A methionine sits exposed on a helix of Rof, a transcriptional antiterminator from Gammaproteobacteria, where it forms a greasy patch with a nearby isoleucine beside a run of acidic side chains. The 67-residue minibinder discussed here is modelled across both surfaces. All the structures are computed, and every verdict on binding comes from a prediction about the interface, not from a measurement.

Target sequence: MSSDYTPIACALHDEYEIAVMHLQPLHLCWKEVDGSRGEADVLPVDIEVKNGEEFLVVKLKQADAVKHIRLDRIVSHK

Starting binder: QTLEALARRVRATFSDEMKALYRELQYLQENPASLSGEERAEYEALLAEFRKRIRRRHERLERLAQQ

Folding the sequences together gives this model.
Amino acid sequence: MSSDYTPIACALHDEYEIAVMHLQPLHLCWKEVDGSRGEADVLPVDIEVKNGEEFLVVKLKQADAVKHIRLDRIVSHK
Amino acid sequence: QTLEALARRVRATFSDEMKALYRELQYLQENPASLSGEERAEYEALLAEFRKRIRRRHERLERLAQQ
Repeated sequence: MSSDYTPIACALHDEYEIAVMHLQPLHLCWKEVDGSRGEADVLPVDIEVKNGEEFLVVKLKQADAVKHIRLDRIVSHK
Repeated sequence: QTLEALARRVRATFSDEMKALYRELQYLQENPASLSGEERAEYEALLAEFRKRIRRRHERLERLAQQ
């Protein structure tokens, strides 16, 4: 019932929004739900909110796929 | 006008880069003679994208205040 989502700071949220608006690729490292780690060069295309949780919507160029990554699971971005 | 009031309420939470982009877009809105027809269409699309971010920030702040 309750979410374990921890909202990120507004300044960090702005970094993702600016990357989306500029179509700026990111090198992203994140945690998956099962505890494994993902790492890829991605193209951020939007920020989406679902049930109070915030997700970066990215295109994974190497997999030619779209993925939704919860913002509080992102470990690093460049 | 309603968007301008929202912008004032959320402006303090935007980074300096986001504030600078907003100021640039406002300048172009106030100075349309500086834009060709093609440039105007591109500007209006970018302004629309930014207006979405103002509304999204307001909604984000309201969600955070409820936690």

Binder helix 2 lies against target Ile18 and Met21, and the loop before it meets target Asp14. Helix 3 also covers target Met21 and presents a row of arginines to target Asp14, Glu17, Asp46 and Glu54. Each variant makes one swap in the template, meaning the best design so far.

The first variant changes binder Met18 to Ile in helix 2, where the methionine rests against target Asp14, Ile18 and Met21. The swap is predicted to be deleterious. Isoleucine still reaches target Asp14 and Ile18 but misses Met21, probably because a shorter, branched side chain cannot span the patch.

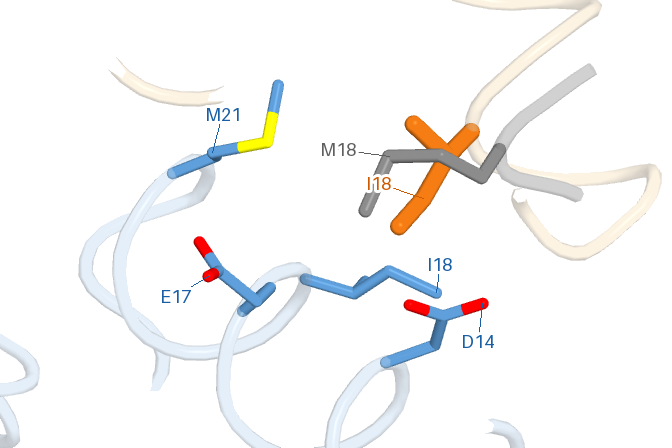
Binder Met18 to Ile, with the old side chain gray, the new one orange, and target Asp14, Glu17, Ile18 and Met21 blue. These views use one predicted model apiece and draw its polar contacts as dashes; the text goes by what most predictions agree on, which may be fewer bonds.

Next door is binder Glu17 to Met, replacing a glutamate that leans on target Ile18. Predicted affinity decreases sharply. Methionine touches the same isoleucine, so the contacts don't explain the drop, though the lost charge may matter.

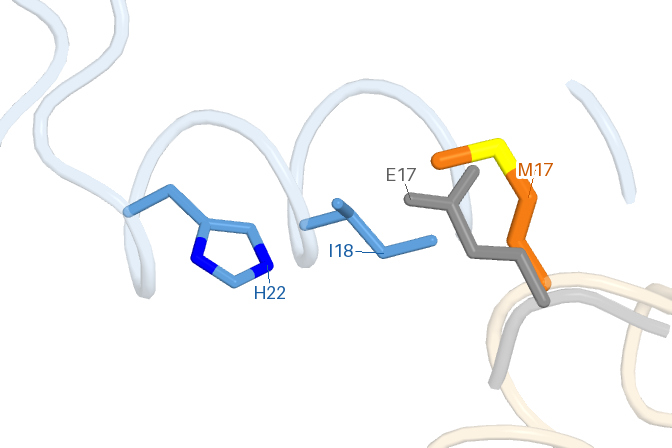
Binder Glu17 to Met, beside target Ile18 and His22.

On helix 3, binder Arg60 to Lys alters a residue that hydrogen-bonds to the backbone of target Ile8, lies against His13 and Glu54, and forms a salt bridge with Glu54. This is computed to be unfavorable. Lysine keeps the hydrogen bond and bridge while trading target His13 for Cys10. Among several shifts elsewhere, binder Ser15 loses a hydrogen bond to target Asp14, so the cost may lie away from the swap.

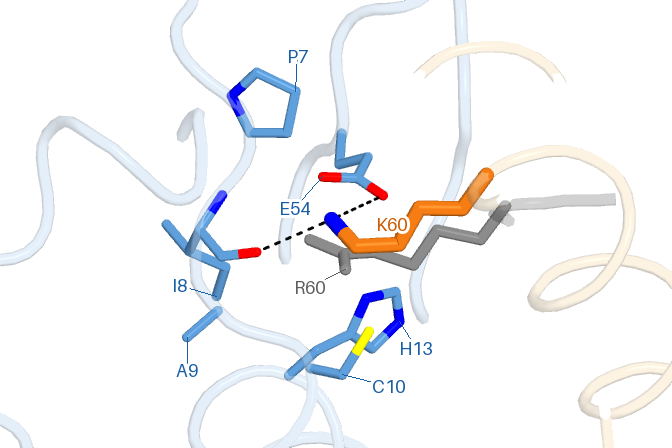
Binder Arg60 to Lys, among target Ile8, Cys10, His13 and Glu54.

Binder Met18 to Leu returns to the side chain spanning target Asp14, Ile18 and Met21. It is predicted to be strongly deleterious, and the binder can no longer be placed reliably on Rof. Leucine is similarly greasy, which suggests that methionine's slender, flexible shape is what suits this spot.

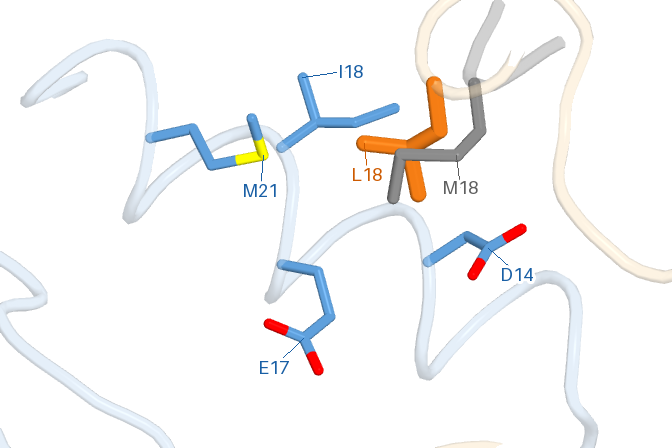
Binder Met18 to Leu, with target Asp14, Glu17, Ile18 and Met21.

Farther along helix 2, binder Leu28 to Asn changes a residue with no consistent contact with Rof. Predicted affinity increases, and this variant becomes the template. Asparagine makes no lasting contact either, so any benefit is presumably indirect, perhaps through how the binder's helices settle together.

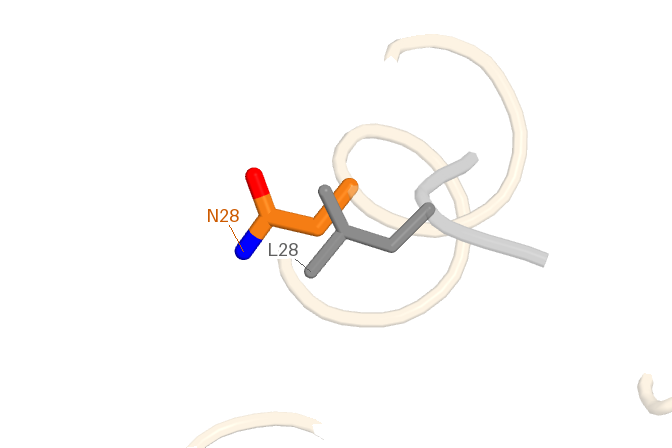
Binder Leu28 to Asn, with no target residue near enough to draw.

With Asn28 in place, binder Arg60 to Lys comes up again. Here the arginine engages the target's Ile8 backbone, His13 and Glu54. The swap is computed to be unfavorable. Lysine retains those partners and adds target Cys10, while binder Arg56 gains contacts with target Glu17 and Ile47. Nothing in these contacts accounts for the decline.

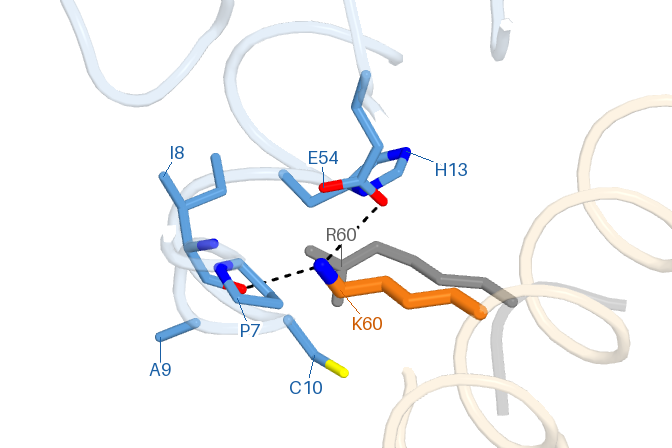
Binder Arg60 to Lys in the Asn28 template, near target Ile8, Cys10, His13 and Glu54.

Binder Met18 to Ile is also repeated on this template, where the methionine still covers target Asp14, Ile18 and Met21. Predicted affinity decreases steeply, and no dependable binding geometry emerges. As before, a branched side chain seems a poor substitute for methionine's reach.

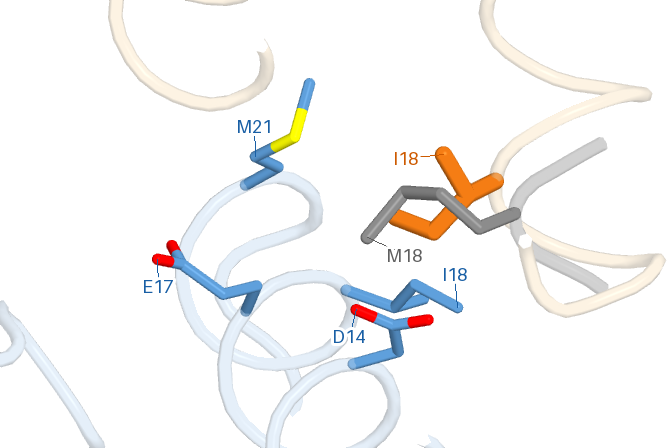
Binder Met18 to Ile in the Asn28 template, with target Asp14, Glu17, Ile18 and Met21.

In the loop before helix 2, binder Phe14 to Tyr adds a hydroxyl to a ring that only grazes target Asp14. The result is computed to be highly unfavorable. Tyrosine grazes the same residue, but binder Met18 and Glu49 come off target Met21, and binder Arg57 stops resting on target Cys10. New polar contacts appear at target Asp46 and Ile47. The hydroxyl may disturb the binder's own packing and so alter its fit.

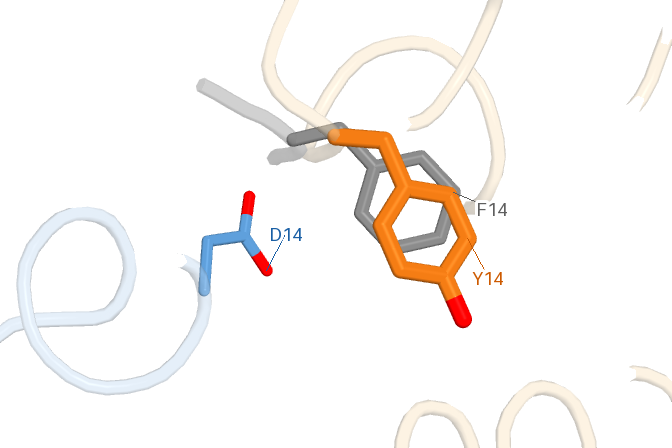
Binder Phe14 to Tyr, next to target Asp14.

Binder Arg53 to Lys shortens a helix 3 residue that lies across target Glu17 and Met21 and pairs with the glutamate's charge. This swap is predicted to be deleterious. Lysine preserves those interactions, so positive charge alone seems insufficient. Binder Met18 and Glu49 lose target Met21 as binder Leu46 picks it up, hinting at poorer coverage of that methionine.

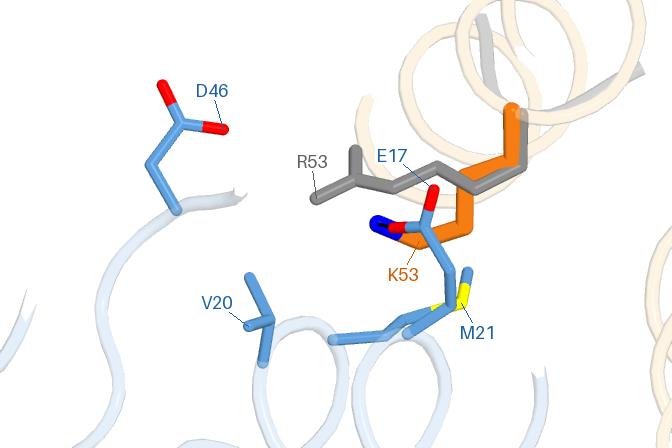
Binder Arg53 to Lys, facing target Glu17, Val20, Met21 and Asp46.

Binder Leu61 to Ala trims a helix 3 side chain that just brushes target Cys10. There is a large decrease in predicted affinity. Alanine has no stable target contact, and binder Arg57 loses its packing against Cys10, despite gains elsewhere. The leucine plausibly braces this part of the binder, a role its slight contact would not reveal.

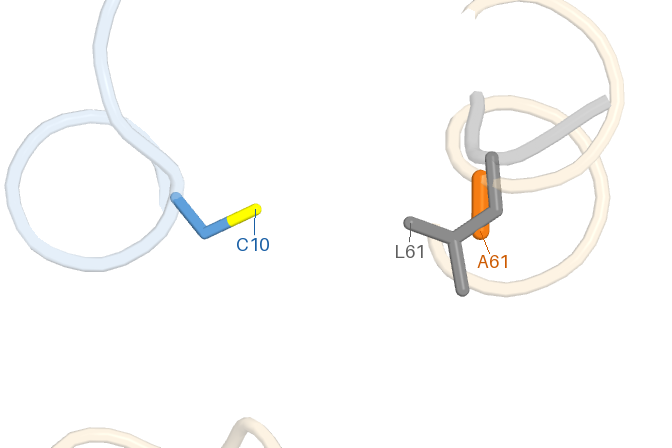
Binder Leu61 to Ala, near target Cys10.

At the binder's C-terminus, Gln67 to Ser replaces a residue in glancing contact with target Pro7. The swap is predicted to be neutral and is not kept. Serine lets that contact go, which suggests it contributes little.

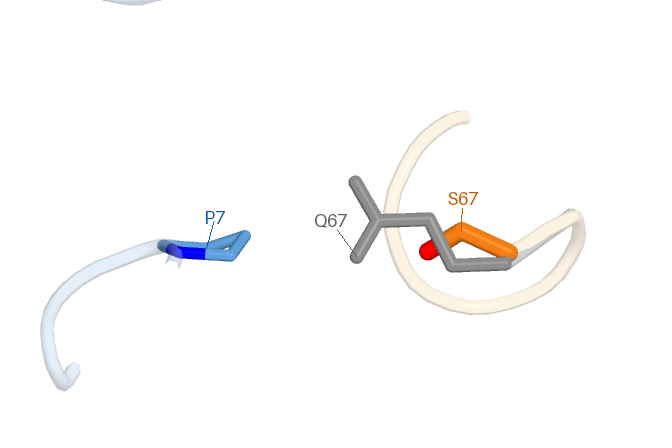
Binder Gln67 to Ser, near target Pro7.

Binder Arg53 to Phe puts a ring in place of the arginine that covers target Met21 and forms a salt bridge with target Glu17. It is predicted to be beneficial, and Phe53 joins Asn28 in the template. The bridge is gone, but packing against both residues remains. Aromatic rings pair well with methionine, and given the lysine result, a broad packing surface probably matters more here than charge.

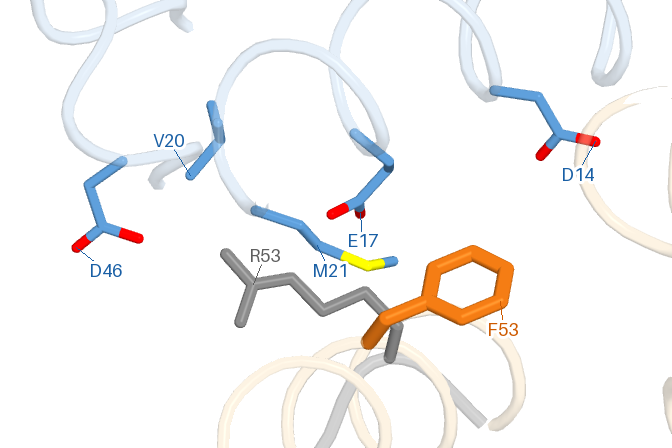
Binder Arg53 to Phe, facing target Asp14, Glu17, Val20, Met21 and Asp46.

On this template, binder Arg60 to Lys again replaces an arginine touching the target's Ile8 backbone, His13 and Glu54. This time it is computed to be favorable, and Lys60 is carried forward. Lysine holds the Ile8 hydrogen bond and Glu54 bridge and exchanges His13 for Cys10, just as on the starting design. Elsewhere, binder Thr13 meets target Cys10, binder Arg57 hydrogen-bonds to that cysteine's backbone, and binder Arg56 reaches target Ile47, while binder Glu49 and Arg63 lose some packing. The swap's value apparently depends on its surroundings, since only Phe53 distinguishes this attempt from the previous one.

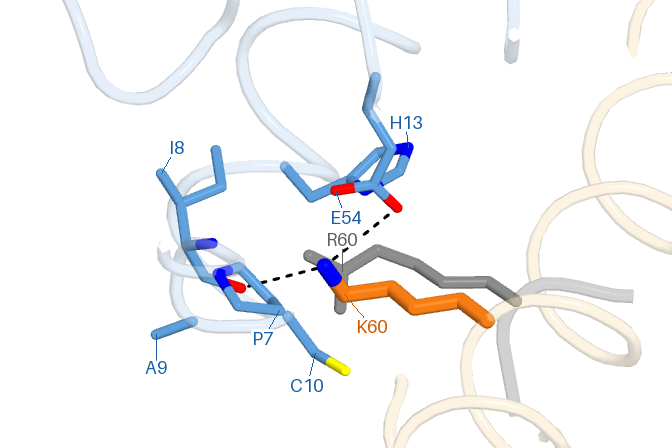
Binder Arg60 to Lys in the Phe53 template, among target Ile8, Cys10, His13 and Glu54.

Back on helix 2, binder Glu17 to Phe replaces the acid resting on target Ile18. The swap is predicted to be severely deleterious. The binder shifts on Rof, the ring finds no steady partner, and binder Thr13 and Arg63 lose target Cys10 and Gly52, respectively. Together with the methionine variant, this suggests the position tolerates hydrophobic residues poorly despite its greasy neighbor.

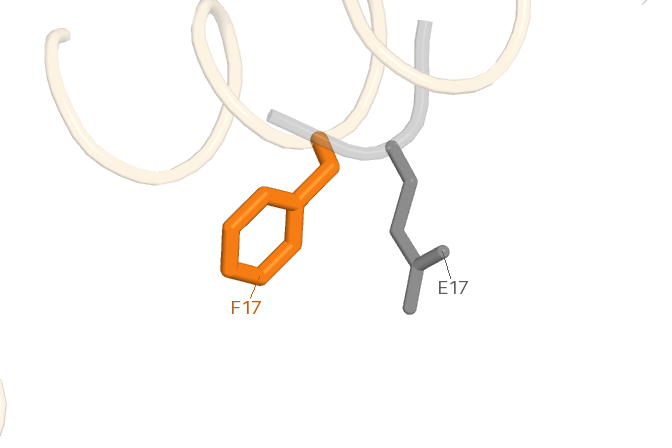
Binder Glu17 to Phe, with the old binder laid onto the new pose and no target residue close enough to draw.

Binder Lys52 to Gln removes a helix 3 charge that pairs with target Asp46. Predicted affinity is essentially unchanged, and the template keeps lysine. Glutamine makes no regular contact, and binder Arg56 also loses its bridge to Asp46. These bridges may be worth little, as is common for charge pairs exposed to water.

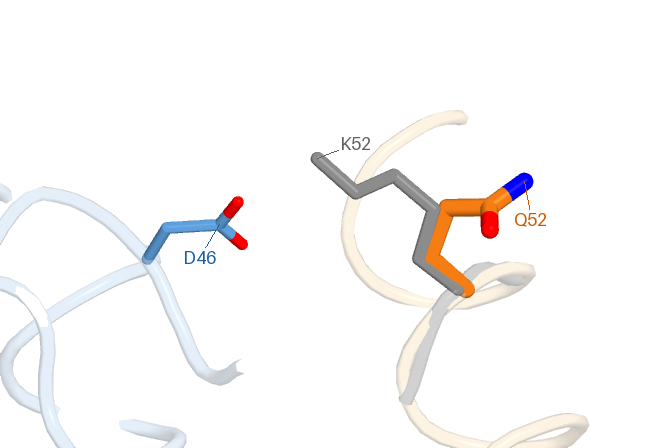
Binder Lys52 to Gln, opposite target Asp46.

Binder Glu17 to Asp shortens the side chain lying against target Ile18. This is predicted to be neutral, so glutamate stays. Aspartate scarcely reaches the isoleucine yet is tolerated, whereas methionine touches it and fares badly. The likely requirement is negative charge or polarity, though no specific partner explains why.

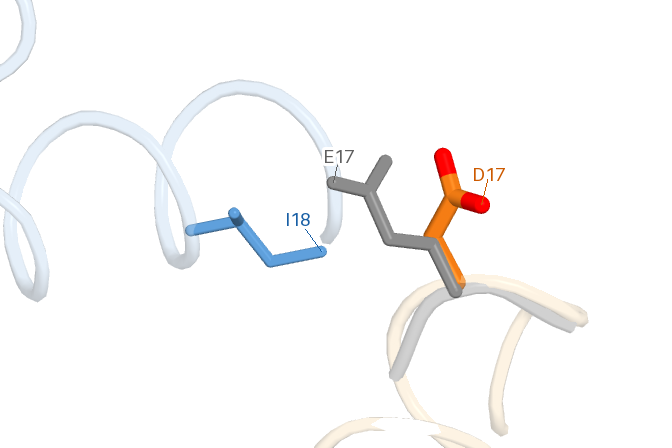
Binder Glu17 to Asp, beside target Ile18.

Binder Ser15 to Arg changes the loop residue that nestles against target Asp14 and hydrogen-bonds to it through both backbone and side chain. It is computed to be very unfavorable, leaving no trustworthy placement of the binder. Although arginine complements aspartate in charge, it is probably too bulky for the close approach that serine allows.

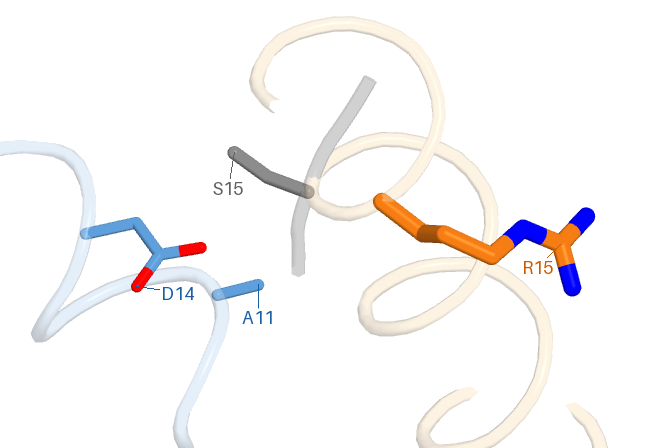
Binder Ser15 to Arg, with the variant laid onto the earlier design's pose beside target Ala11 and Asp14.

In the same loop, binder Thr13 to Ser takes a methyl group from a residue sitting against target Cys10. Predicted affinity holds about level, and threonine is retained. Serine only skims target Cys10 and Asp14, so the methyl's packing appears dispensable.

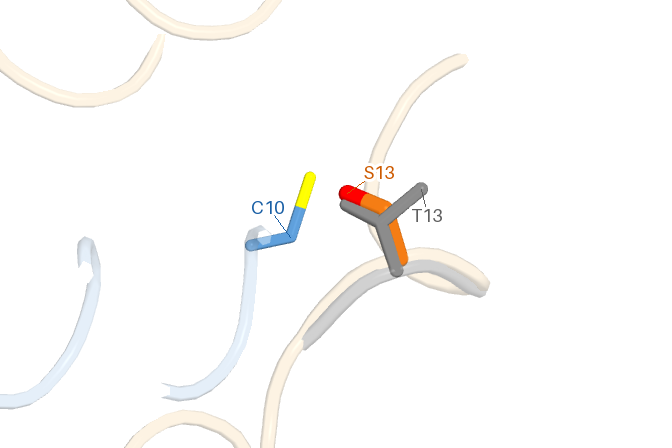
Binder Thr13 to Ser, next to target Cys10.

Binder Leu64 to Met alters the helix 3 residue that covers target Pro7. The swap is predicted to be neutral and is not adopted. Methionine covers the proline too, suggesting that this contact accepts more than one hydrophobic shape.

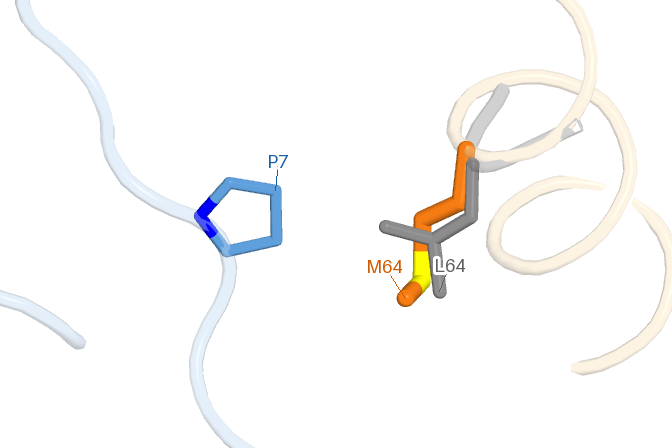
Binder Leu64 to Met, against target Pro7.

The best design overall carries Leu28 to Asn, Arg53 to Phe and Arg60 to Lys. Its predicted affinity is far above that of the starting binder, and its interface is modelled with confidence.

Final binder: QTLEALARRVRATFSDEMKALYRELQYNQENPASLSGEERAEYEALLAEFRKFIRRRHEKLERLAQQ

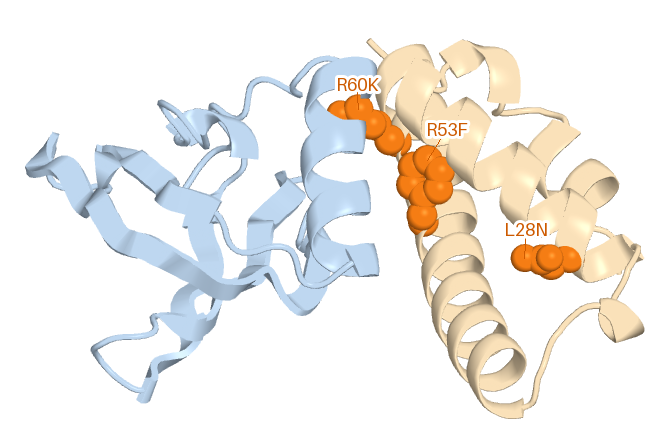
The whole final complex, with Rof pale blue, the binder pale orange, and binder Asn28, Phe53 and Lys60 as orange spheres.

For a Rof binder, the predictions favor a close fit around target Asp14, Ile18 and Met21. On the binder, that means a small hydrogen-bonding serine at 15, a flexible methionine at 18, an acidic residue at 17 and a phenylalanine at 53, with Leu21, Leu46 and Phe50 completing the cover over the target's methionine. Along helix 3, positive side chains at binder 56, 57, 60 and 63 meet the target's acids and exposed backbone, with lysine preferred at 60 only once Phe53 is present. Away from the interface, asparagine is favored over leucine at binder 28, while positions 13, 52, 64 and 67 each tolerate the swap tried.

The predictions argue against branched side chains at binder 18, hydrophobic ones at 17 and a bulky one at 15. They also favor leaving binder Phe14 and Leu61 in place, even though both hardly touch the target.